# Designing an antibody Fv against an N-acetyltransferase domain-containing protein

Target sequence: MNKNINIIVGDWARCKADAAAIRHAVFVQEQCVPVELEMDANDEHCIHAVAYNEHGQPLGTGRLLPDGHIGRMAVQADYRSLGVGSMLLHALIDEARVRQYLEVVLSAQLHAQDFYARHGFVAEGPVYMDAGIEHITMRHALTV

Starting Fv, numbered sequentially along each chain: VH: QVQLVQSGAEVKKPGSSVKVSCKASGYTFTDYLMHWVRQAPGQGLEWIGYIYLVNGGTEYNQKFKDKATITADESTNTAYMELSSLRSEDTAVYYCARNMIVNPYWGQGTLVTVSS VL: DIQMTQSPSTLSASVGDRVTITCSASSSVKHVHWYQQKPGKAPKLLIYTTSKLQSGVPARFSGSGSGTEFTLTISSLQPDDFATYYCHQNSGSTYTFGQGTKVEVK

Predicted starting complex, target first:
């Protein structure tokens, strides 16, 4: 892991500039998700996490919805496999625990299923398409 | 509910500039795209560009990169498109649109006429 | 820039006809979207992400395709369907319209 990575947890007003930039690079430009399908109205109601390097450059992001859904997980291509995704996920799970959520749930891109499984998520239901990419629902029960 | 109200028709001379406004209401202005699209008389639709109001970023059709400037004022919920160095070929109806594929809403259009 | 070419440019049809409009991209695109426009009106979205109907759009409209070739089909043309149809694409952050297809009364 890169020990010089900081995670900021905050609301949409605090995080949106950097989170939106990361999502644009990863989902829109790299994965060719139409920019309008990447956007939704949930962001203003979410808790967001953004990872930064020691120079203040944003590396990755994720969000937690009020109902326990984790989504919009993205890490810049050059910083993958350095533990950034795990740090973001842990930060969002920790926030869910503080808020006394009974579980968290996410829609995993199929290629990321093993990553979430290592973090206590279990796949359920069928594979489905979202924005042209295959997904599967994964759930993690939380205990104190 | 959602409304996009554009500024009125303009008559301009070649070589001048024009700034068209699009005032938004009924939704959270800074959470969406605002597109600009033009349609010359008897012609098809032509995408000019958008402003991504979440972070103020812009994208342009390459044809319009040196022609159009898209901006917004969050305090008035108003998007703008300025065209410079106007030519007769710029005569068109100019539309603003909140999104184009996810619950789009279109303004009424602004006719810009460029003639001597 | 990706060019979008529609075929045909004009189509004469009668109520009840099956109408097919083709949109060809100059290079591969992920999705194509379809708009309907009537004279003096702003465009109205019909189909997004190639095959999904916009809310309130009749089921006689359908879309399909992949790569460089996409189609809009009206299974049984109705009087309200005489209009001009535009395809458009976005390759992430840029948007391009086809030149339009006018569907007019035979």
């Amino acid at each position: 892991m890169n020990k010089n990575i900081n995670i900021i947890v905050g609301d949409w007003a605090r995080c949106k500039a950097d989170a939106a930039a990361i999502r644009h690079a990863v989902f829109v430009q790299e994965q060719c998700v139409p920019v309008e399908l990447e956007m939704d109205a949930n962001d203003e109601h979410c808790i967001h996490a953004v990872a930064y390097n020691e120079h203040g450059q944003p590396l990755g992001t994720g969000r937690l919805l009020p109902d326990g859904h984790i989504g919009r997980m993205a890490v810049q291509a050059d910083y993958r496999s350095l533990g950034v995704g795990s740090m973001l996920l842990h930060a969002l799970i920790d926030e869910a625990r503080v808020r006394q959520y009974l579980e968290v749930v996410l829609s995993a891109q199929l290629h990321a299923q093993d990553f979430y499984a290592r973090h206590g998520f279990v796949a359920e239901g069928p594979v489905y398409m979202d924005a042209g990419i295959e997904h599967i629902t994964m759930r993690h029960a939380l205990t104190v | 509910q959602v409304q996009l109200v554009q500024s009125g028709a303009e008559v301009k001379k070649p070589g001048s500039s024009v700034k068209v406004s699009c005032k938004a209401s009924g939704y959270t202005f800074t959470d969406y795209l605002m597109h600009w699209v033009r349609q010359a008389p008897g012609q098809g639709l032509e995408w000019i560009g958008y402003i991504y109001l979440v972070n103020g970023g812009t994208e342009y059709n390459q044809k319009f990169k040196d022609k159009a400037t898209i901006t917004a004022d969050e305090s008035t919920n108003t998007a703008y498109m300025e065209l410079s160095s106007l030519r007769s070929e710029d005569t068109a109806v100019y539309y603003c649109a909140r999104n184009m594929i996810v619950n789009p809403y279109w303004g009424q259009g602004t006719l810009v006429t460029v003639s001597s | 820039d990706i060019q979008m070419t529609q075929s045909p440019s004009t189509l004469s049809a009668s109520v009840g006809d099956r109408v097919t409009i083709t949109c060809s991209a100059s290079s591969s695109v992920k999705h194509v979207h379809w708009y309907q426009q009537k004279p003096g009106k702003a465009p109205k979205l019909l189909i997004y992400t190639t095959s999904k109907l916009q809310s309130g759009v009749p089921a006689r409209f359908s879309g399909s395709g992949s790569g460089t070739e996409f189609t809009l089909t009206i299974s049984s043309l109705q009087p309200d369907d005489f209009a001009t149809y535009y395809c458009h694409q976005n390759s992430g952050s840029t948007y391009t319209f086809g030149q339009g297809t006018k569907v007019e009364v035979k």

Every structure and binding change here is a computational prediction, not an observation.

## Round 1

Q: If we put asparagine in place of heavy-chain Thr28, do we lose predicted affinity?

A: No, we gain it. The starting design has no reliable pose, and Asn28, in CDR-H1, makes no lasting contact with the target, so contacts do not explain the gain. This variant becomes the template, the design on which further changes are made.

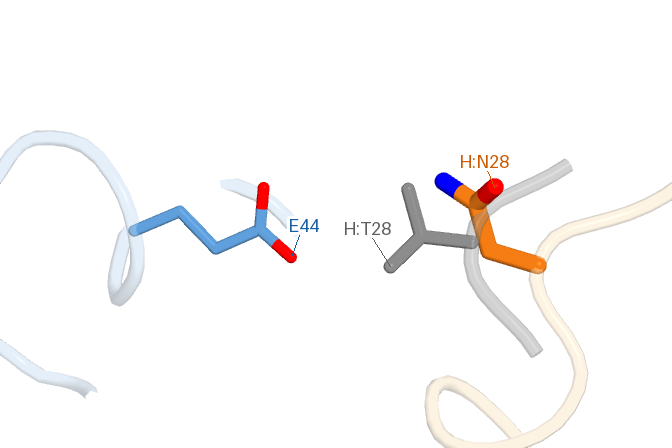
Asparagine in place of heavy-chain Thr28, with target Glu44; in close-ups the old side chain is gray, the new one orange and target residues blue. Throughout, dashed lines are the polar contacts of just the one model drawn; the text goes by what most predictions agree on, which may be fewer bonds.

## Round 2

Q: Do phenylalanine in place of heavy-chain Leu33 and leucine in place of heavy-chain Val54 weaken the interaction?

A: Yes, the predicted interaction is far weaker. In the template, Leu33 rests against target Val35 and Glu36, and Val54 against target Trp12 and Ala20. The variant cannot be placed with confidence. Either larger side chain might crowd its site, and we keep neither.

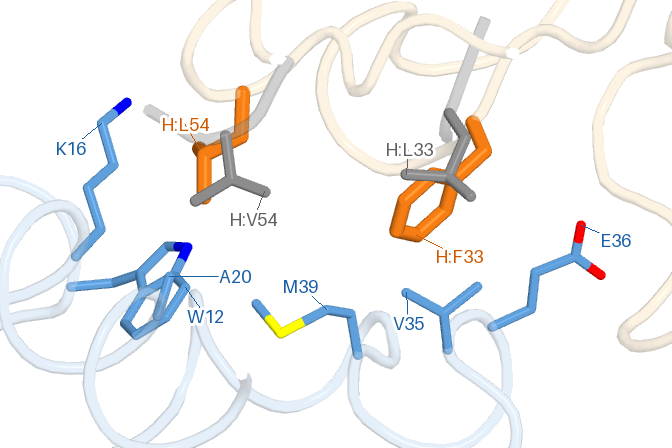
Phenylalanine at heavy-chain 33 and leucine at 54, with target Trp12, Lys16, Ala20, Val35, Glu36 and Met39.

## Round 3

Q: True or false: tyrosine in place of heavy-chain Ile101 strengthens binding.

A: False; predicted binding gets weaker. Ile101, in CDR-H3, lies against target Pro34 and Glu36 and makes a backbone hydrogen bond to Glu36. Tyrosine yields no dependable pose, perhaps because its long ring fits poorly this close to the target. Isoleucine stays.

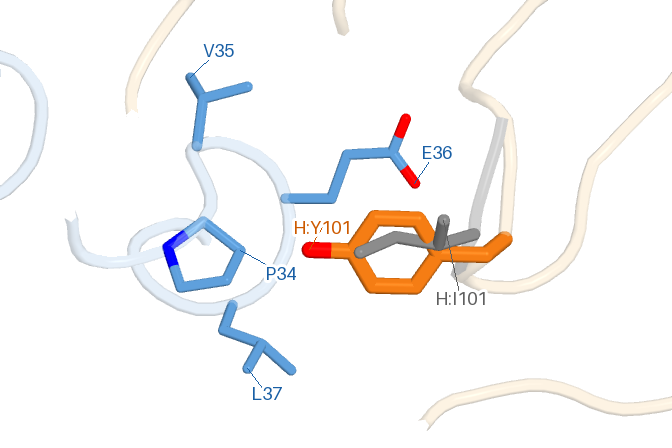
Tyrosine at heavy-chain 101, with target Pro34, Val35, Glu36 and Leu37.

## Round 4

Q: True or false: with phenylalanine in place of heavy-chain Asp31, the binder no longer binds as well as the template.

A: True, it is predicted to bind far less well. Asp31 sits near target Glu44, so removing its negative charge might seem helpful. Yet the pose becomes uncertain, a loss the contacts do not explain. We keep aspartate.

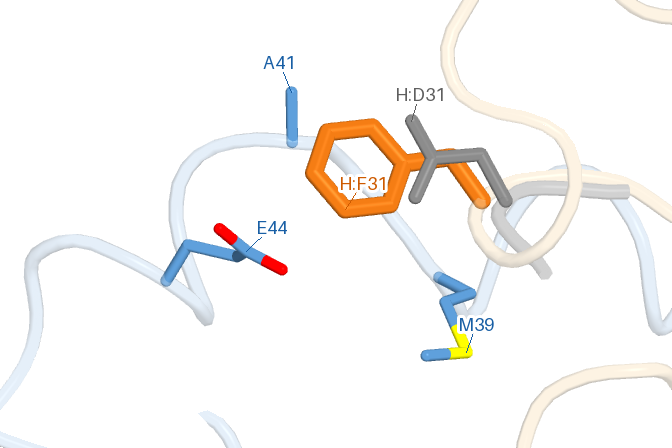
Phenylalanine at heavy-chain 31, with target Met39, Ala41 and Glu44.

## Round 5

Q: If we put histidine in place of heavy-chain Tyr52, do we lose affinity?

A: Yes, predicted affinity falls. This CDR-H2 tyrosine nestles among target Ala20, His24, Val35 and Met39 and hydrogen-bonds to Glu38. Histidine gives no trustworthy pose; its smaller, more polar ring probably covers this largely nonpolar patch less well. The template stands.

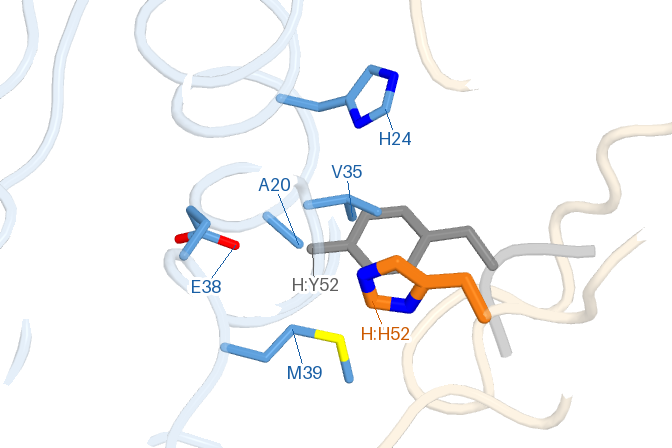
Histidine at heavy-chain 52, with target Ala20, His24, Val35, Glu38 and Met39.

## Round 6

Q: Does alanine in place of heavy-chain Asn55 weaken the interaction?

A: No, the predicted interaction tightens greatly. Asn55 touches target Ala17, whereas Ala55 meets target His24, and contacts shift across the interface. Heavy-chain Asp31 gains a salt bridge to target Lys16, heavy-chain Val54 leans on that lysine, and light-chain Asn90 hydrogen-bonds to the backbone of target Val35.

In exchange, heavy-chain Tyr52 loses target His24 and Glu38, and heavy-chain Ile101 loses target Pro34. A small nonpolar side chain may let CDR-H2 settle better against the target helix. Ala55 joins the template.

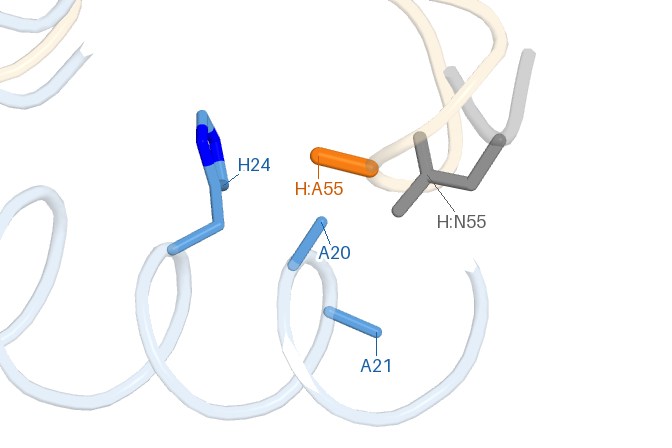
Alanine at heavy-chain 55, with target Ala20, Ala21 and His24 and the old binder laid onto the new pose.

## Round 7

Q: True or false: isoleucine in place of both heavy-chain Val54 and Gly57 strengthens binding.

A: True, predicted binding improves. Ile54 keeps valine's contact with target Lys16, while Ile57 reaches target His24, where glycine had no steady partner. Heavy-chain Tyr52 and Glu59 now also press on His24, and heavy-chain Tyr50 hydrogen-bonds to it. Ala55 leaves His24, and the Asp31 salt bridge and light-chain Asn90 hydrogen bond disappear.

Fuller enclosure of the histidine may explain the gain, though we cannot credit either change alone. Both enter the template.

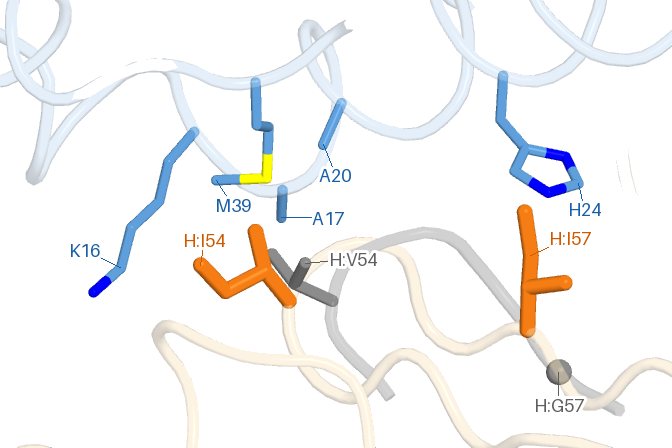
Isoleucine at heavy-chain 54 and 57, with target Lys16, Ala17, Ala20, His24 and Met39.

## Round 8

Q: True or false: with aspartate in place of heavy-chain Tyr50, the binder no longer binds as well as the template.

A: True, it binds less well in the model. Tyr50 hydrogen-bonds to target His24 and covers target Val35, and aspartate, probably too short, does neither. Heavy-chain Glu59 also loses His24, though heavy-chain Val102 picks up target Leu37. We retain tyrosine.

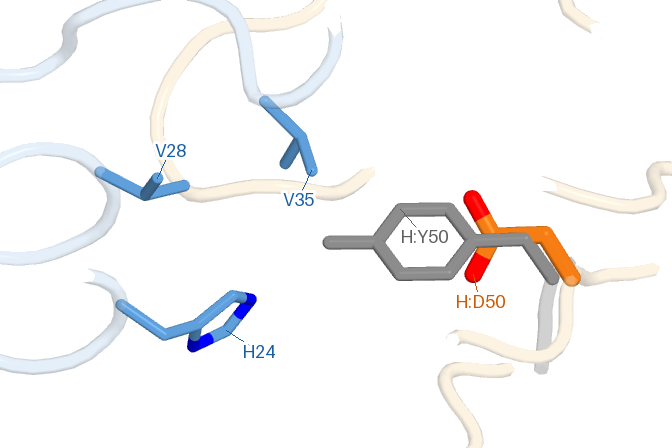
Aspartate at heavy-chain 50, with target His24, Val28 and Val35.

## Round 9

Q: If we put phenylalanine in place of heavy-chain Tyr52 and tryptophan in place of heavy-chain Met100, do we lose affinity?

A: Yes, predicted affinity falls steeply. Tyr52 lies against target His24, Val35 and Met39, and Met100 makes a backbone hydrogen bond to target Glu36. The variant has no reliable pose. The missing hydroxyl, the bulky indole or both could be responsible, and neither change is kept.

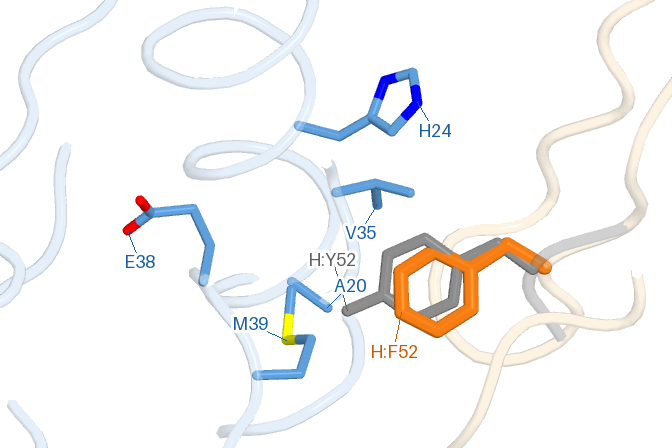
Phenylalanine at heavy-chain 52, with target Ala20, His24, Val35, Glu38 and Met39.

## Round 10

Q: Do phenylalanine in place of light-chain Thr49 and aspartate in place of light-chain Gly92 weaken the interaction?

A: Yes, the modelled interaction weakens severely. Thr49, in CDR-L2, only grazes target Leu37, and Gly92, in CDR-L3, brushes target Val28, Cys32 and Val33. The variant's placement is uncertain, and such faint contacts do not tell us which change matters. Both are dropped.

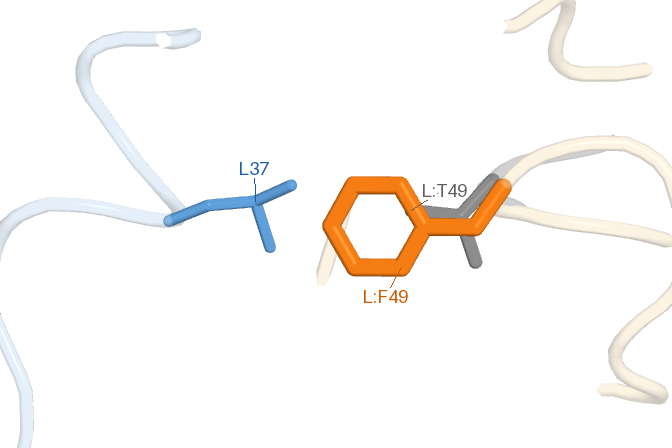
Phenylalanine at light-chain 49, with target Leu37 and the variant laid onto the earlier design's pose.

## Round 11

Q: True or false: alanine in place of heavy-chain Leu33, with aspartate in place of heavy-chain Glu59, strengthens binding.

A: False; predicted binding gets much weaker. Leucine sits against target Val35 and Glu36, but alanine only skims Val35 and Met39. Asp59 keeps glutamate's hydrogen bond to target Gln29 but no longer touches His24. Heavy-chain Val102 also loses its backbone bond to target Glu36.

New contacts with target Ala20, Pro34 and Leu37 do not compensate. Shortening either side chain may leave a gap, and the template stays as it is.

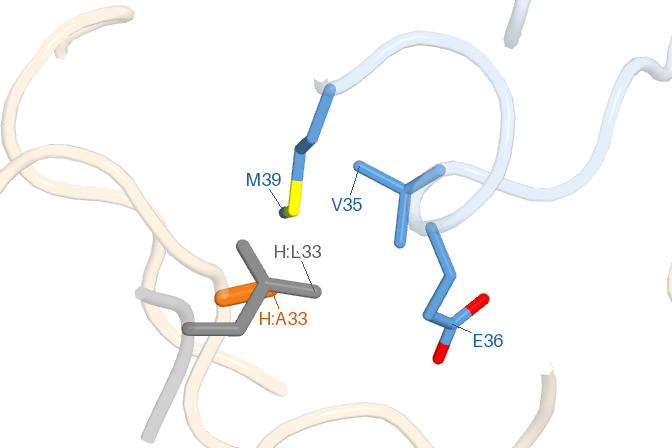
Alanine at heavy-chain 33, with target Val35, Glu36 and Met39.

## Round 12

Q: True or false: with isoleucine in place of heavy-chain Val102 and asparagine in place of light-chain Tyr95, the binder no longer binds as well as the template.

A: False; it is predicted to bind about as well. Ile102 preserves valine's packing and backbone bond with target Glu36 and adds Leu37. Asn95 gives up tyrosine's contact with target Val35 and hydrogen bond to Glu36. The effects may cancel, or both may be small. We adopt neither change.

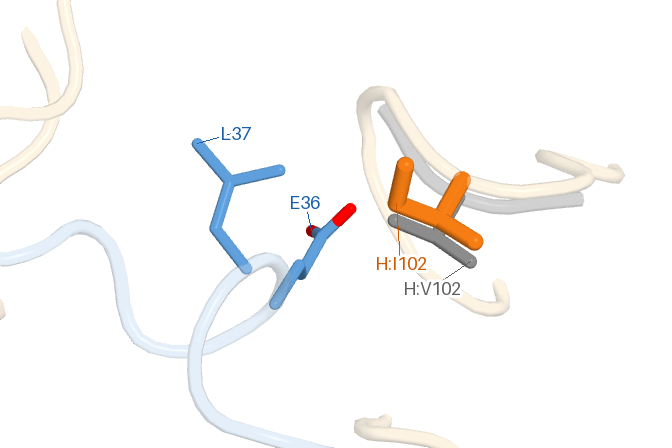
Isoleucine at heavy-chain 102, with target Glu36 and Leu37.

## Round 13

Q: If we put lysine in place of heavy-chain Ile57 and aspartate in place of light-chain Ser91, do we lose affinity?

A: Yes, computed affinity falls. Lys57 still meets target His24, and Asp91 sits more firmly than serine on target Cys32. Heavy-chain Leu33 loses target Glu36, while new contacts include a salt bridge from heavy-chain Asp31 to target Lys16. The contacts give no clear explanation, although shielding either new charge from water could be costly. The template is unchanged.

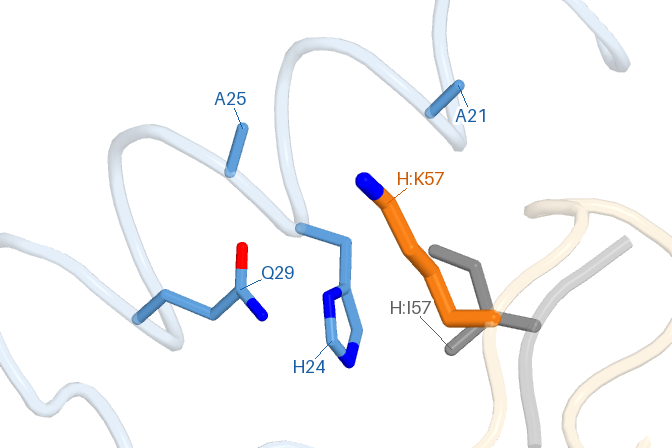
Lysine at heavy-chain 57, with target Ala21, His24, Ala25 and Gln29.

## Round 14

Q: Does lysine in place of light-chain Gly92 weaken the interaction?

A: No, the predicted interaction is essentially unaffected. Glycine's faint contacts with target Val28, Cys32 and Val33 give way to lysine resting on Cys32. There seems to be room for a side chain, so round 10 more likely reflects aspartate's particular chemistry or the phenylalanine at light-chain 49. Glycine stays.

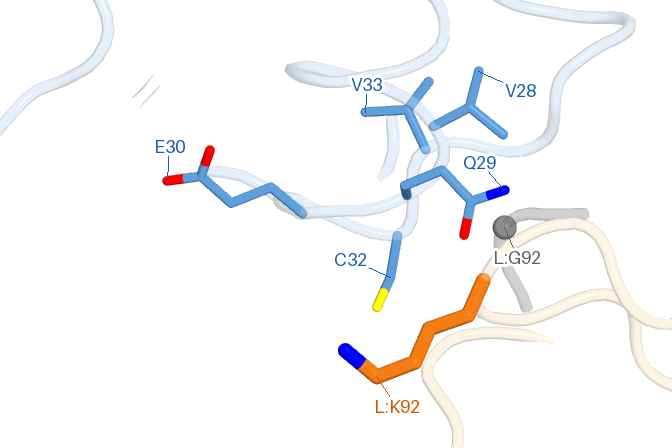
Lysine at light-chain 92, with target Val28, Gln29, Glu30, Cys32 and Val33.

## Round 15

Q: True or false: phenylalanine in place of heavy-chain Met100 strengthens binding.

A: False; predicted binding is essentially unchanged. Both residues bond to target Glu36 through their backbone, which may explain the tolerance. Other binder residues gain contacts with target Cys32, Pro34 and Leu37, without clear benefit. We keep methionine.

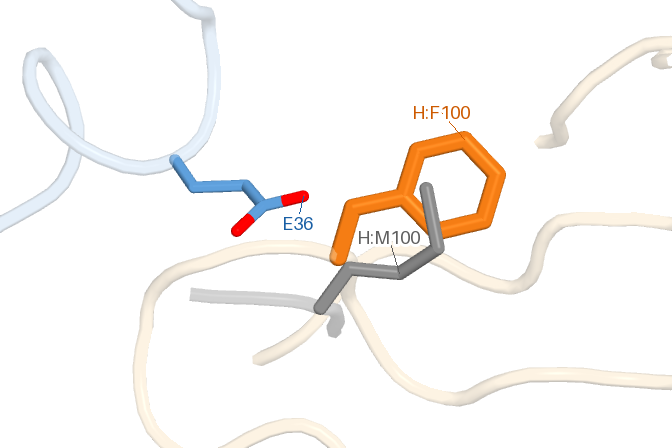
Phenylalanine at heavy-chain 100, with target Glu36.

## Round 16

Q: True or false: with proline in place of heavy-chain Tyr52, the binder no longer binds as well as the template.

A: True, it is expected to bind far less well. Tyrosine spans target His24, Val35 and Met39, while proline leaves no credible pose. It lacks that reach and may also distort CDR-H2. Tyrosine remains.

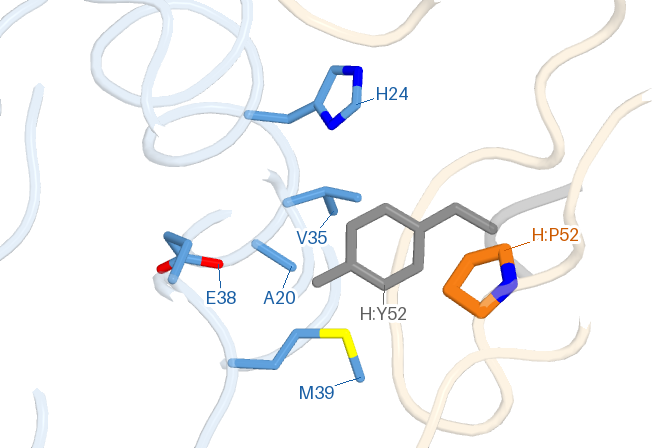
Proline at heavy-chain 52, with target Ala20, His24, Val35, Glu38 and Met39.

## The resulting design and what the target wants

The best design is the template from round 7, carrying heavy-chain Asn28, Ile54, Ala55 and Ile57. It is predicted to bind far better than the start, with moderate confidence in its interface.

Final sequence: VH: QVQLVQSGAEVKKPGSSVKVSCKASGYNFTDYLMHWVRQAPGQGLEWIGYIYLIAGITEYNQKFKDKATITADESTNTAYMELSSLRSEDTAVYYCARNMIVNPYWGQGTLVTVSS VL: DIQMTQSPSTLSASVGDRVTITCSASSSVKHVHWYQQKPGKAPKLLIYTTSKLQSGVPARFSGSGSGTEFTLTISSLQPDDFATYYCHQNSGSTYTFGQGTKVEVK

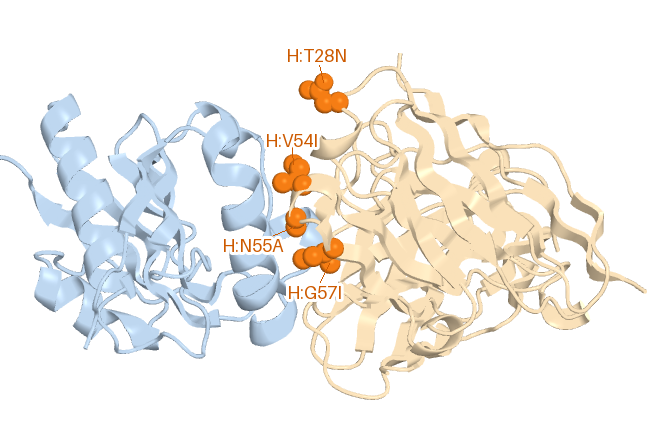
The whole final complex, with the target pale blue, the binder pale orange and side chains that differ from the start as orange spheres.

The predictions favor a binder that grips two sites. The first is the target helix around His24, which heavy-chain Tyr50, Tyr52, Ile57 and Glu59 surround, with Glu59 also bonding to target Gln29. Tyrosine is preferred at 50 and 52, where the rings also cover target Val35. Small, nonpolar alanine suits heavy-chain 55, beside target Ala20, and the isoleucines at 54 and 57 help as a pair.

The second site runs from target Pro34 to Leu37. Target Glu36 makes hydrogen bonds with the backbone of heavy-chain 100 to 102 and with heavy-chain His35 and light-chain Tyr95. Medium-sized aliphatic side chains appear to suit heavy-chain 33, 101 and 102, while heavy-chain 100 tolerates phenylalanine and light-chain 92 tolerates lysine.

The predictions argue against replacing heavy-chain Tyr52, putting aspartate at heavy-chain 50, or placing a large aromatic ring at heavy-chain 31 or 101. Resizing heavy-chain Leu33 and adding charge at heavy-chain 57 also look unfavorable, though each is tested only alongside another change.